Client: The target is dihydrofolate reductase from Alcaligenaceae: MPPGPPIRLVVAYTDNRVIGRDGAMPWRLPADLAHFKRSTLGHPIIMGRKTWLSLGRPLPGRRNLVLSRDPAFAAPGAEHHATLEAALASCAQADLVCVIGGEQVFRLALPLADELIATEIHADLDGDTWFPPLPAGQWRETERLPQPPENGLAYDFVTYRRVPGTQAA

The starting binder is: DFLSDEFSEEQKEASEELIEFVLNNPDLNEKFEKAEEFAKRFGIKNPQGFATRVLLVQDSKEELQKAVKTFLKAAQ

A model of the two together, with the target as the first chain:
Amino acid sequence: MPPGPPIRLVVAYTDNRVIGRDGAMPWRLPADLAHFKRSTLGHPIIMGRKTWLSLGRPLPGRRNLVLSRDPAFAAPGAEHHATLEAALASCAQADLVCVIGGEQVFRLALPLADELIATEIHADLDGDTWFPPLPAGQWRETERLPQPPENGLAYDFVTYRRVPGTQAA
Amino acid sequence: DFLSDEFSEEQKEASEELIEFVLNNPDLNEKFEKAEEFAKRFGIKNPQGFATRVLLVQDSKEELQKAVKTFLKAAQ
Repeated sequence: MPPGPPIRLVVAYTDNRVIGRDGAMPWRLPADLAHFKRSTLGHPIIMGRKTWLSLGRPLPGRRNLVLSRDPAFAAPGAEHHATLEAALASCAQADLVCVIGGEQVFRLALPLADELIATEIHADLDGDTWFPPLPAGQWRETERLPQPPENGLAYDFVTYRRVPGTQAA
Repeated sequence: DFLSDEFSEEQKEASEELIEFVLNNPDLNEKFEKAEEFAKRFGIKNPQGFATRVLLVQDSKEELQKAVKTFLKAAQ
């Protein structure tokens, strides 16, 4: 069986690895939203139920795939899948698949992912969801683009690529 | 007339002003702040989530209208 399409994680996290608080981001970085759009447009996006609810509607220009084990879950304008594996299988013809959160979906996807497009926010913020630590020896930083500070926050756009031979699948 | 009669004239006018501001203003921070102020004004529970949506679809009048209608309806 040929391997599936490459998997890209797209995430912003703080120095203490916070990705969210109460269903929102605890920072205001409009330029990061533009970066997120550039990183995902034209590719399927996989997300958990809480991330879907925070968006309110499907993101245009992308297949929206929502993971929930609740068979009665409705995501109008999006596709519902019970598992990450089912969502990935439905994307077999895509050139690239993006995973956009939240915490549990990132934990499931990280062992399988090929690329991490990260925004690293140089602050410690209070939060209730986190991005997992990168396993030692599995990921290599390939690009780091410092950004002009925004709303009092310093941050970088960072690309990590998986070290060949370290994928779980 | 993307908002129906179930919405107030204040909501309709403010919505049109927000959408016009977003489509014509290049400053991302001002767009975000304007959208957050709009959300707080009309009781949208997650103002940053609404503002995030606005920026993610900022180039499409149709998508901005849909976002405003969806979030205002959820707030009622």

Consultant: All structures and binding effects here are model predictions, so experiments might show something different.

Client: What does the binder mutation E63A do in the first trial?

Consultant: It is predicted to be very harmful. E63, in helix 4, rests against target P60, and with alanine the binder has no reliable placement. The longer side chain may help seat this edge of the interface.

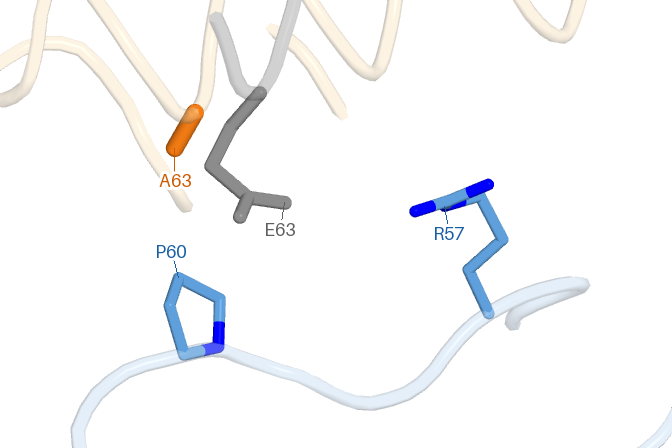
E63A near target R57 and P60, with the old side chain gray, the new one orange and target residues blue. Only one of the repeated predictions is pictured each time, with dashes for its possible hydrogen bonds; the text counts only contacts that most of the models share.

Client: What about T52V?

Consultant: This is predicted to be helpful, and it becomes the running best. Both side chains meet target L33 from helix 3, and binder L56 now reaches L33 too. Replacing a hydroxyl with a methyl probably suits that nonpolar neighbour.

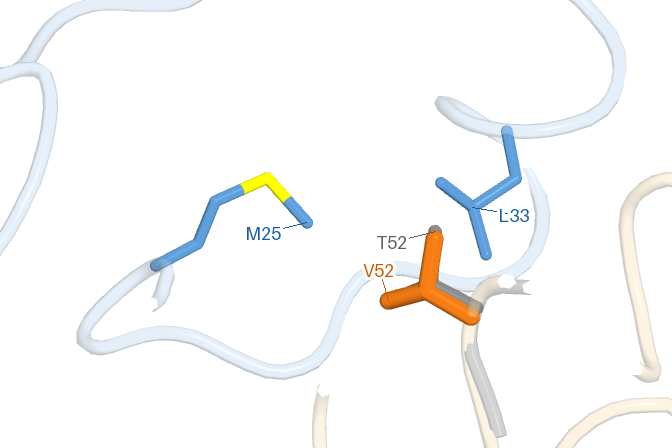
T52V beside target M25 and L33.

Client: And L28T on top of that?

Consultant: It is predicted to be harmful, so leucine stays. Either residue lies against target P30 from this binder loop, and the contacts do not explain the difference.

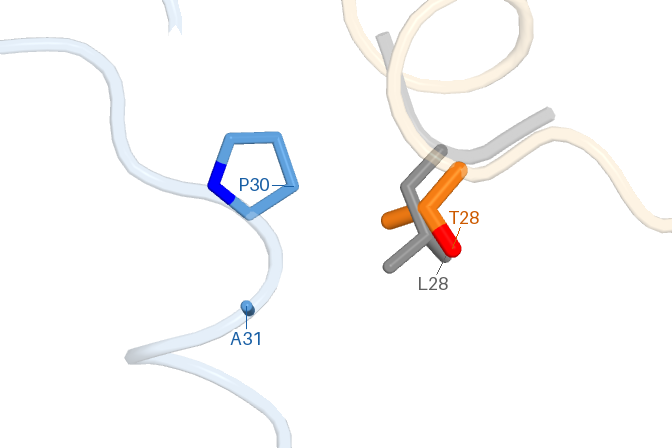
L28T with target P30 and A31.

Client: How does E36Q/L55I/D59E/E63M fare?

Consultant: The set is predicted to be severely harmful. In the running best, E36 and D59 form salt bridges with target R28 and K37, binder L55 touches target P30 and L33, and E63 meets target P60. The variant cannot be placed with confidence. That echoes E63A, but no single mutation can be blamed.

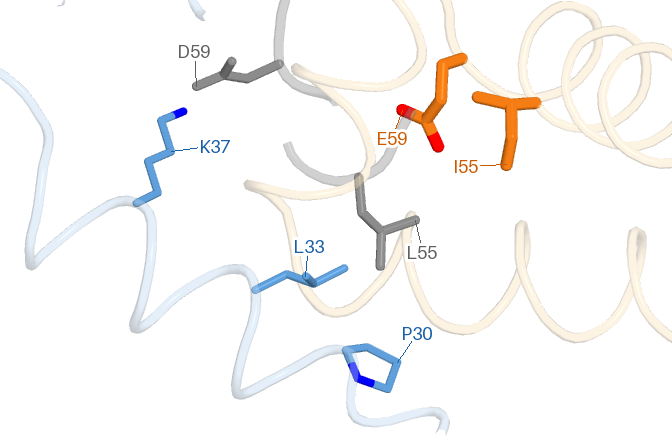
L55I and D59E, overlaid on the earlier design's pose, with target P30, L33 and K37.

Client: What happens with G49M?

Consultant: It is predicted to be very helpful and is carried forward. Glycine in helix 3 only grazes target S54, whereas methionine packs against both A24 and S54. The added side chain likely fills empty space, and it may also steady the helix.

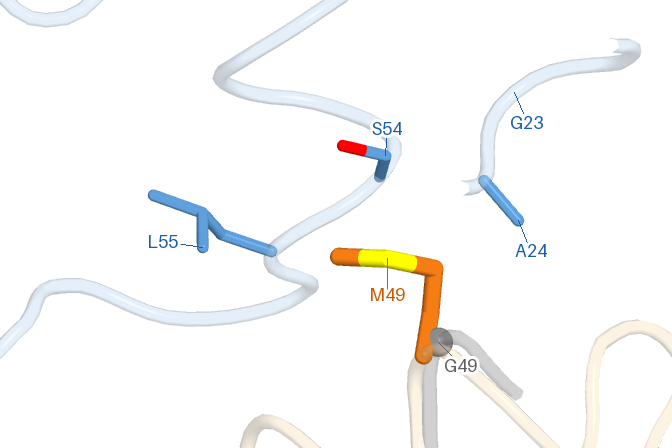
G49M among target G23, A24, S54 and L55.

Client: And L28T in this background?

Consultant: Again it is predicted to be harmful, and it is dropped. Threonine keeps the contact with target P30, but binder F32 loses target L33. Leucine may help position the neighbouring packing here.

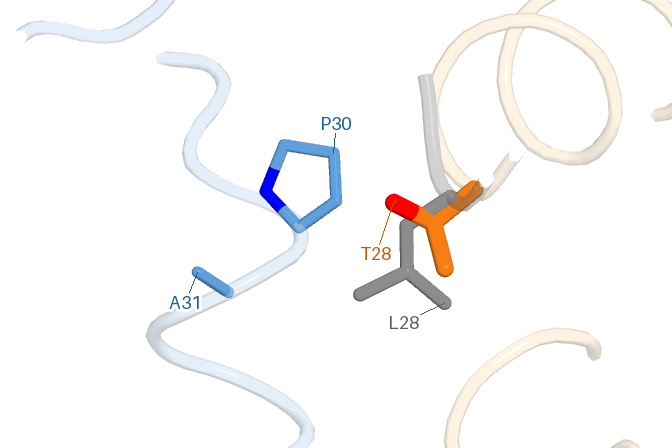
L28T beside target P30 and A31.

Client: What does R53M do?

Consultant: The mutation is predicted to be helpful and joins the running best. Arginine in helix 3 hydrogen-bonds to the backbone of target R57 and P58, but brings a positive charge close to R57. Methionine instead nestles against target L55, R57 and L59. Binder M49 also reaches target L55, and binder E63 gains a salt bridge with R57. Relief of charge repulsion is a plausible reason.

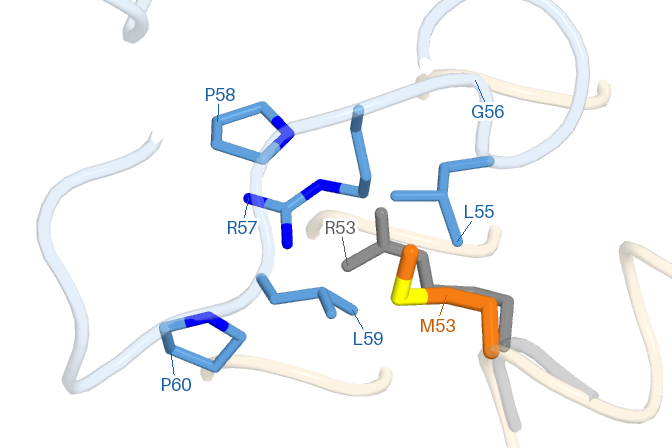
R53M with target L55, G56, R57, P58, L59 and P60.

Client: How about F32Y?

Consultant: It is predicted to be harmless, with no real gain, so phenylalanine stays. F32 in helix 2 touches target R28, P30 and L33, while tyrosine keeps only R28. A new hydrogen bond from binder T70 to target R57 may offset that loss.

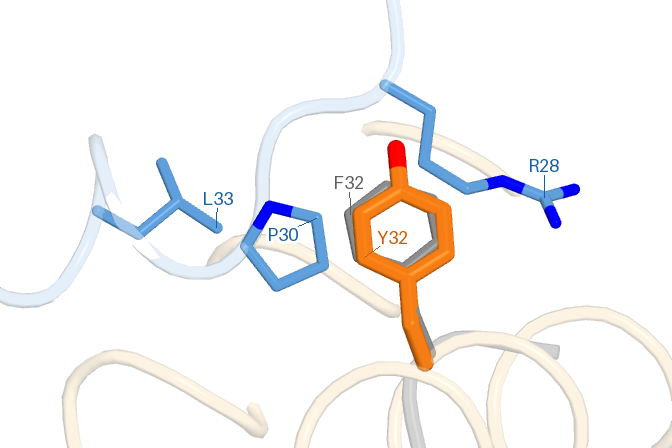
F32Y near target R28, P30 and L33.

Client: And T70S?

Consultant: This is predicted to be neutral, and the running best stands. Threonine in helix 4 leans on target R57, whereas serine only brushes G56 and R57. Binder F71 picks up contact with R57, perhaps compensating.

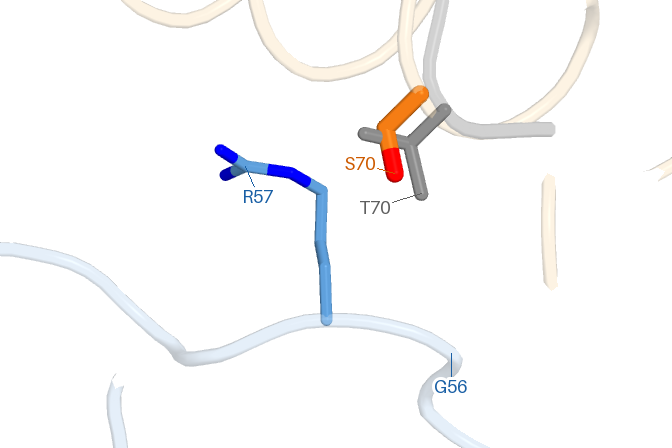
T70S beside target G56 and R57.

Client: What comes of M53Q?

Consultant: It is predicted to be harmless but no better, so M53 remains. Glutamine trades packing against target L55 and L59 for hydrogen bonds to R57 and to the backbone of L55 and R57. Binder A67 and F71 gain contact with target R57, while binder D59 loses its salt bridge. Since two different uncharged residues do about equally well, removing arginine's charge may matter more than adding hydrophobic surface.

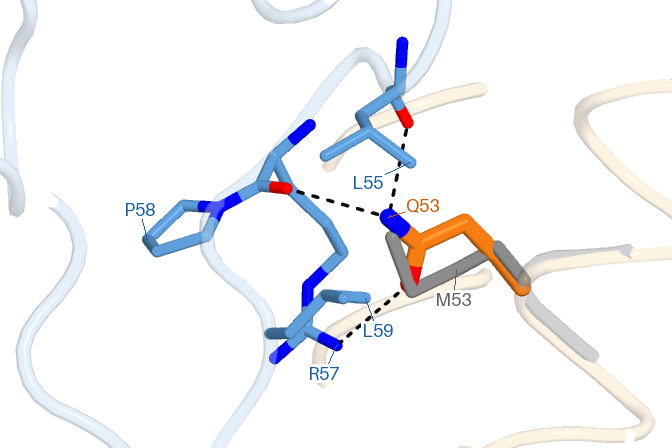
M53Q with target L55, R57, P58 and L59.

Client: What about V57R?

Consultant: That is predicted to be strongly harmful. Valine in helix 3 sits against target P60, while arginine instead hydrogen-bonds to the backbone of target L55 and R57. Binder V52 gains target M25, but binder F32, N46 and Q48 lose contacts with target L33, G23 and A24, respectively. The long, charged side chain may shift the binder, costing more than the new bonds provide.

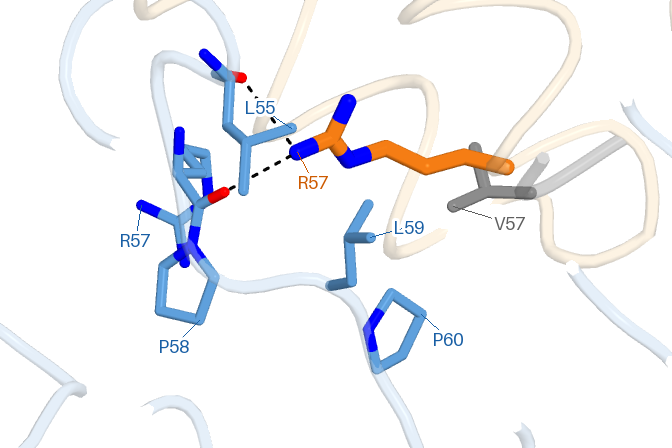
V57R among target L55, R57, P58, L59 and P60.

Client: How does T70D do?

Consultant: It is predicted to make little difference and is not kept. Aspartate replaces threonine's packing with a salt bridge to target R57, which binder F71 now touches too. Position 70 seems tolerant of small polar residues, with no reward for pairing charges.

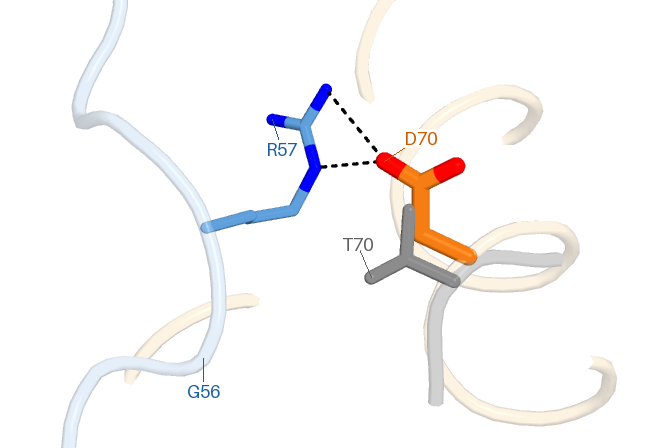
T70D near target G56 and R57.

Client: And A67E?

Consultant: This one is predicted to be very harmful. Alanine in helix 4 scarcely reaches target R57, and glutamate both packs and forms a salt bridge there. However, binder N46 loses its hydrogen bond to target G23, and binder Q48 and M49 come off target A24. Accommodating glutamate may pull the binder away from that loop.

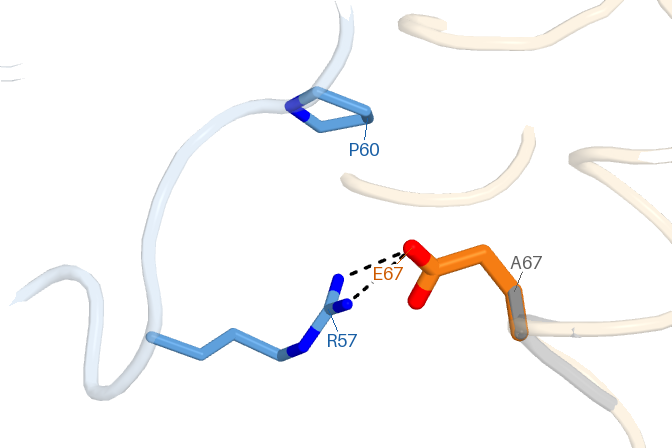
A67E with target R57 and P60, the old binder overlaid on the new pose.

Client: What is the effect of L56E?

Consultant: It is predicted to be harmful. Leucine in helix 3 covers target L33, F36 and L59. Glutamate keeps L59 and a backbone hydrogen bond to target K37, and adds packing with K37 and a salt bridge to target R62. It gives up L33 and F36, though, while binder M49 and M53 lose some packing and D59 loses its salt bridge. A charge probably fits this hydrophobic patch poorly.

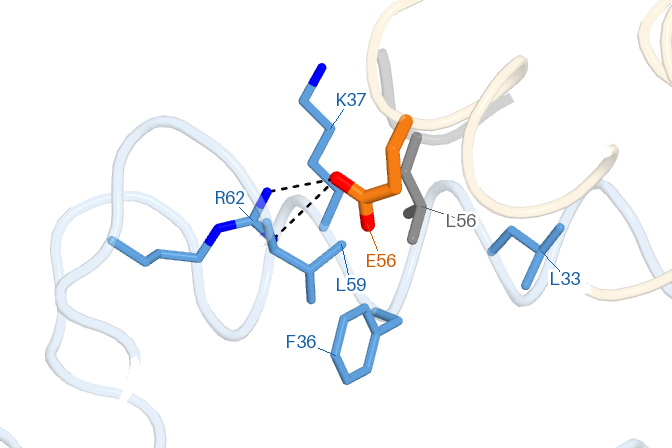
L56E with target L33, F36, K37, L59 and R62.

Client: How does D27F/L28T/N29M/A67V turn out?

Consultant: Together they are predicted to be helpful, and all four enter the running best. Loop residue D27 has no lasting target contact, whereas phenylalanine lies across target P30, L33 and A34. In helix 2, M29 keeps target P30 and swaps a hydrogen bond to target N151 for packing with N151 and R28. T28 largely withdraws from P30, and V67, like alanine, hardly meets target R57. Binder E33 and E63 lose salt bridges, and M49 loses target L55. The new nonpolar contacts may outweigh those losses, but no mutation earns the credit alone, and L28T could simply be a passenger.

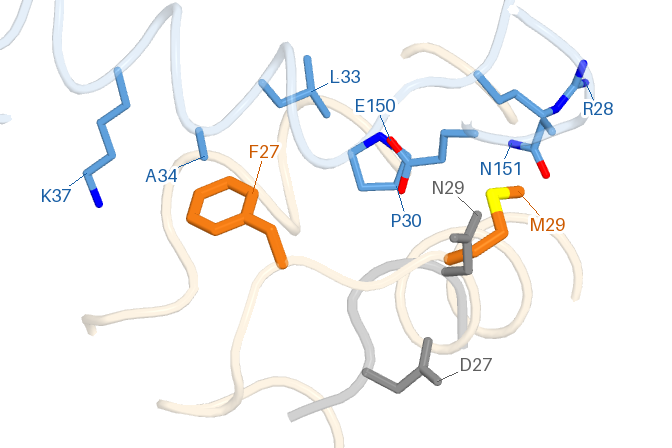
N29M and D27F with target R28, P30, L33, A34, K37, E150 and N151.

Client: What about N46D/M49K/D59E/T70D?

Consultant: The combination is predicted to be highly harmful. Loop residue 46 loses its hydrogen bond to target G23, and K49 only skims target S54, where methionine packs against A24 and S54. Residue 59 switches its salt bridge from target K37 to R62, and D70 pairs with target R57. Despite some new packing elsewhere, binder F27 loses its whole patch. The new charges at 46 and 49 may be responsible, though neither is tested alone.

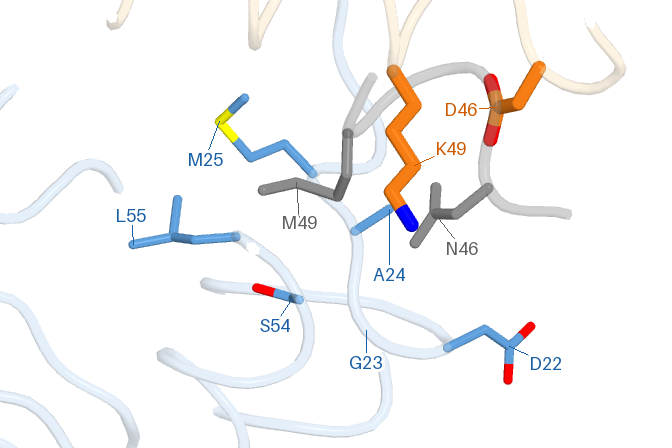
M49K and N46D near target D22, G23, A24, M25, S54 and L55.

Client: And F27S/E36D/M49S/F71L?

Consultant: This is also predicted to be very harmful. S27 leaves the target P30 patch, D36 loses target R28, L71 loses target L55, and S49 makes only glancing contact with target G23, A24 and S54. Binder M29, F32 and N46 shed contacts too, although T28 regains P30. Every replacement is smaller, so lost reach is a likely shared cause.

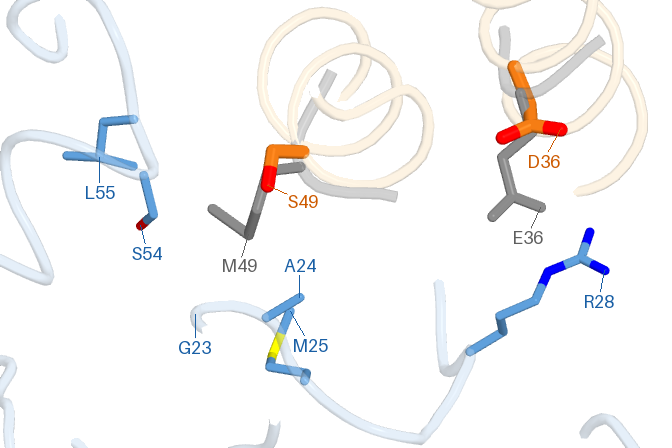
M49S and E36D with target G23, A24, M25, R28, S54 and L55.

Client: Which design is best overall?

Consultant: The one carrying D27F/L28T/N29M/G49M/T52V/R53M/A67V, which has a confidently modelled interface and is predicted to be far better than the start: DFLSDEFSEEQKEASEELIEFVLNNPFTMEKFEKAEEFAKRFGIKNPQMFAVMVLLVQDSKEELQKVVKTFLKAAQ

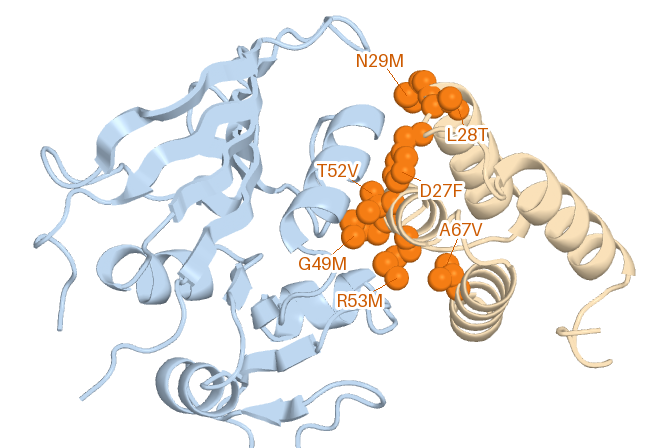
The whole final complex, with the target pale blue, the binder pale orange and side chains that differ from the start as orange spheres.

Client: So what does this target want from a binder?

Consultant: The predictions favor nonpolar packing centred on binder helix 3. The clearest evidence is for methionine at 49 against target A24 and S54, valine at 52 against target L33, and an uncharged methionine or glutamine at 53 beside target R57. Binder L56 and V57 are best kept hydrophobic. Binder F27, M29, F32 and L55 cover the surface around target P30, though their separate contributions are less certain.

Around that core, the favored design keeps binder N46 and Q48 hydrogen-bonded to the target backbone, E36 and D59 paired with target R28 and K37, and E63 against target P60. Binder position 70 accepts threonine, serine or aspartate, and 32 tolerates tyrosine.

On the binder, the predictions argue against arginine at 53 or 57, glutamate at 56 or 67, alanine at 63, L28T alone, and shrinking several contact residues together. They favor preserving the fit along target G23, A24 and L33 over adding a salt bridge or hydrogen bond that disturbs it.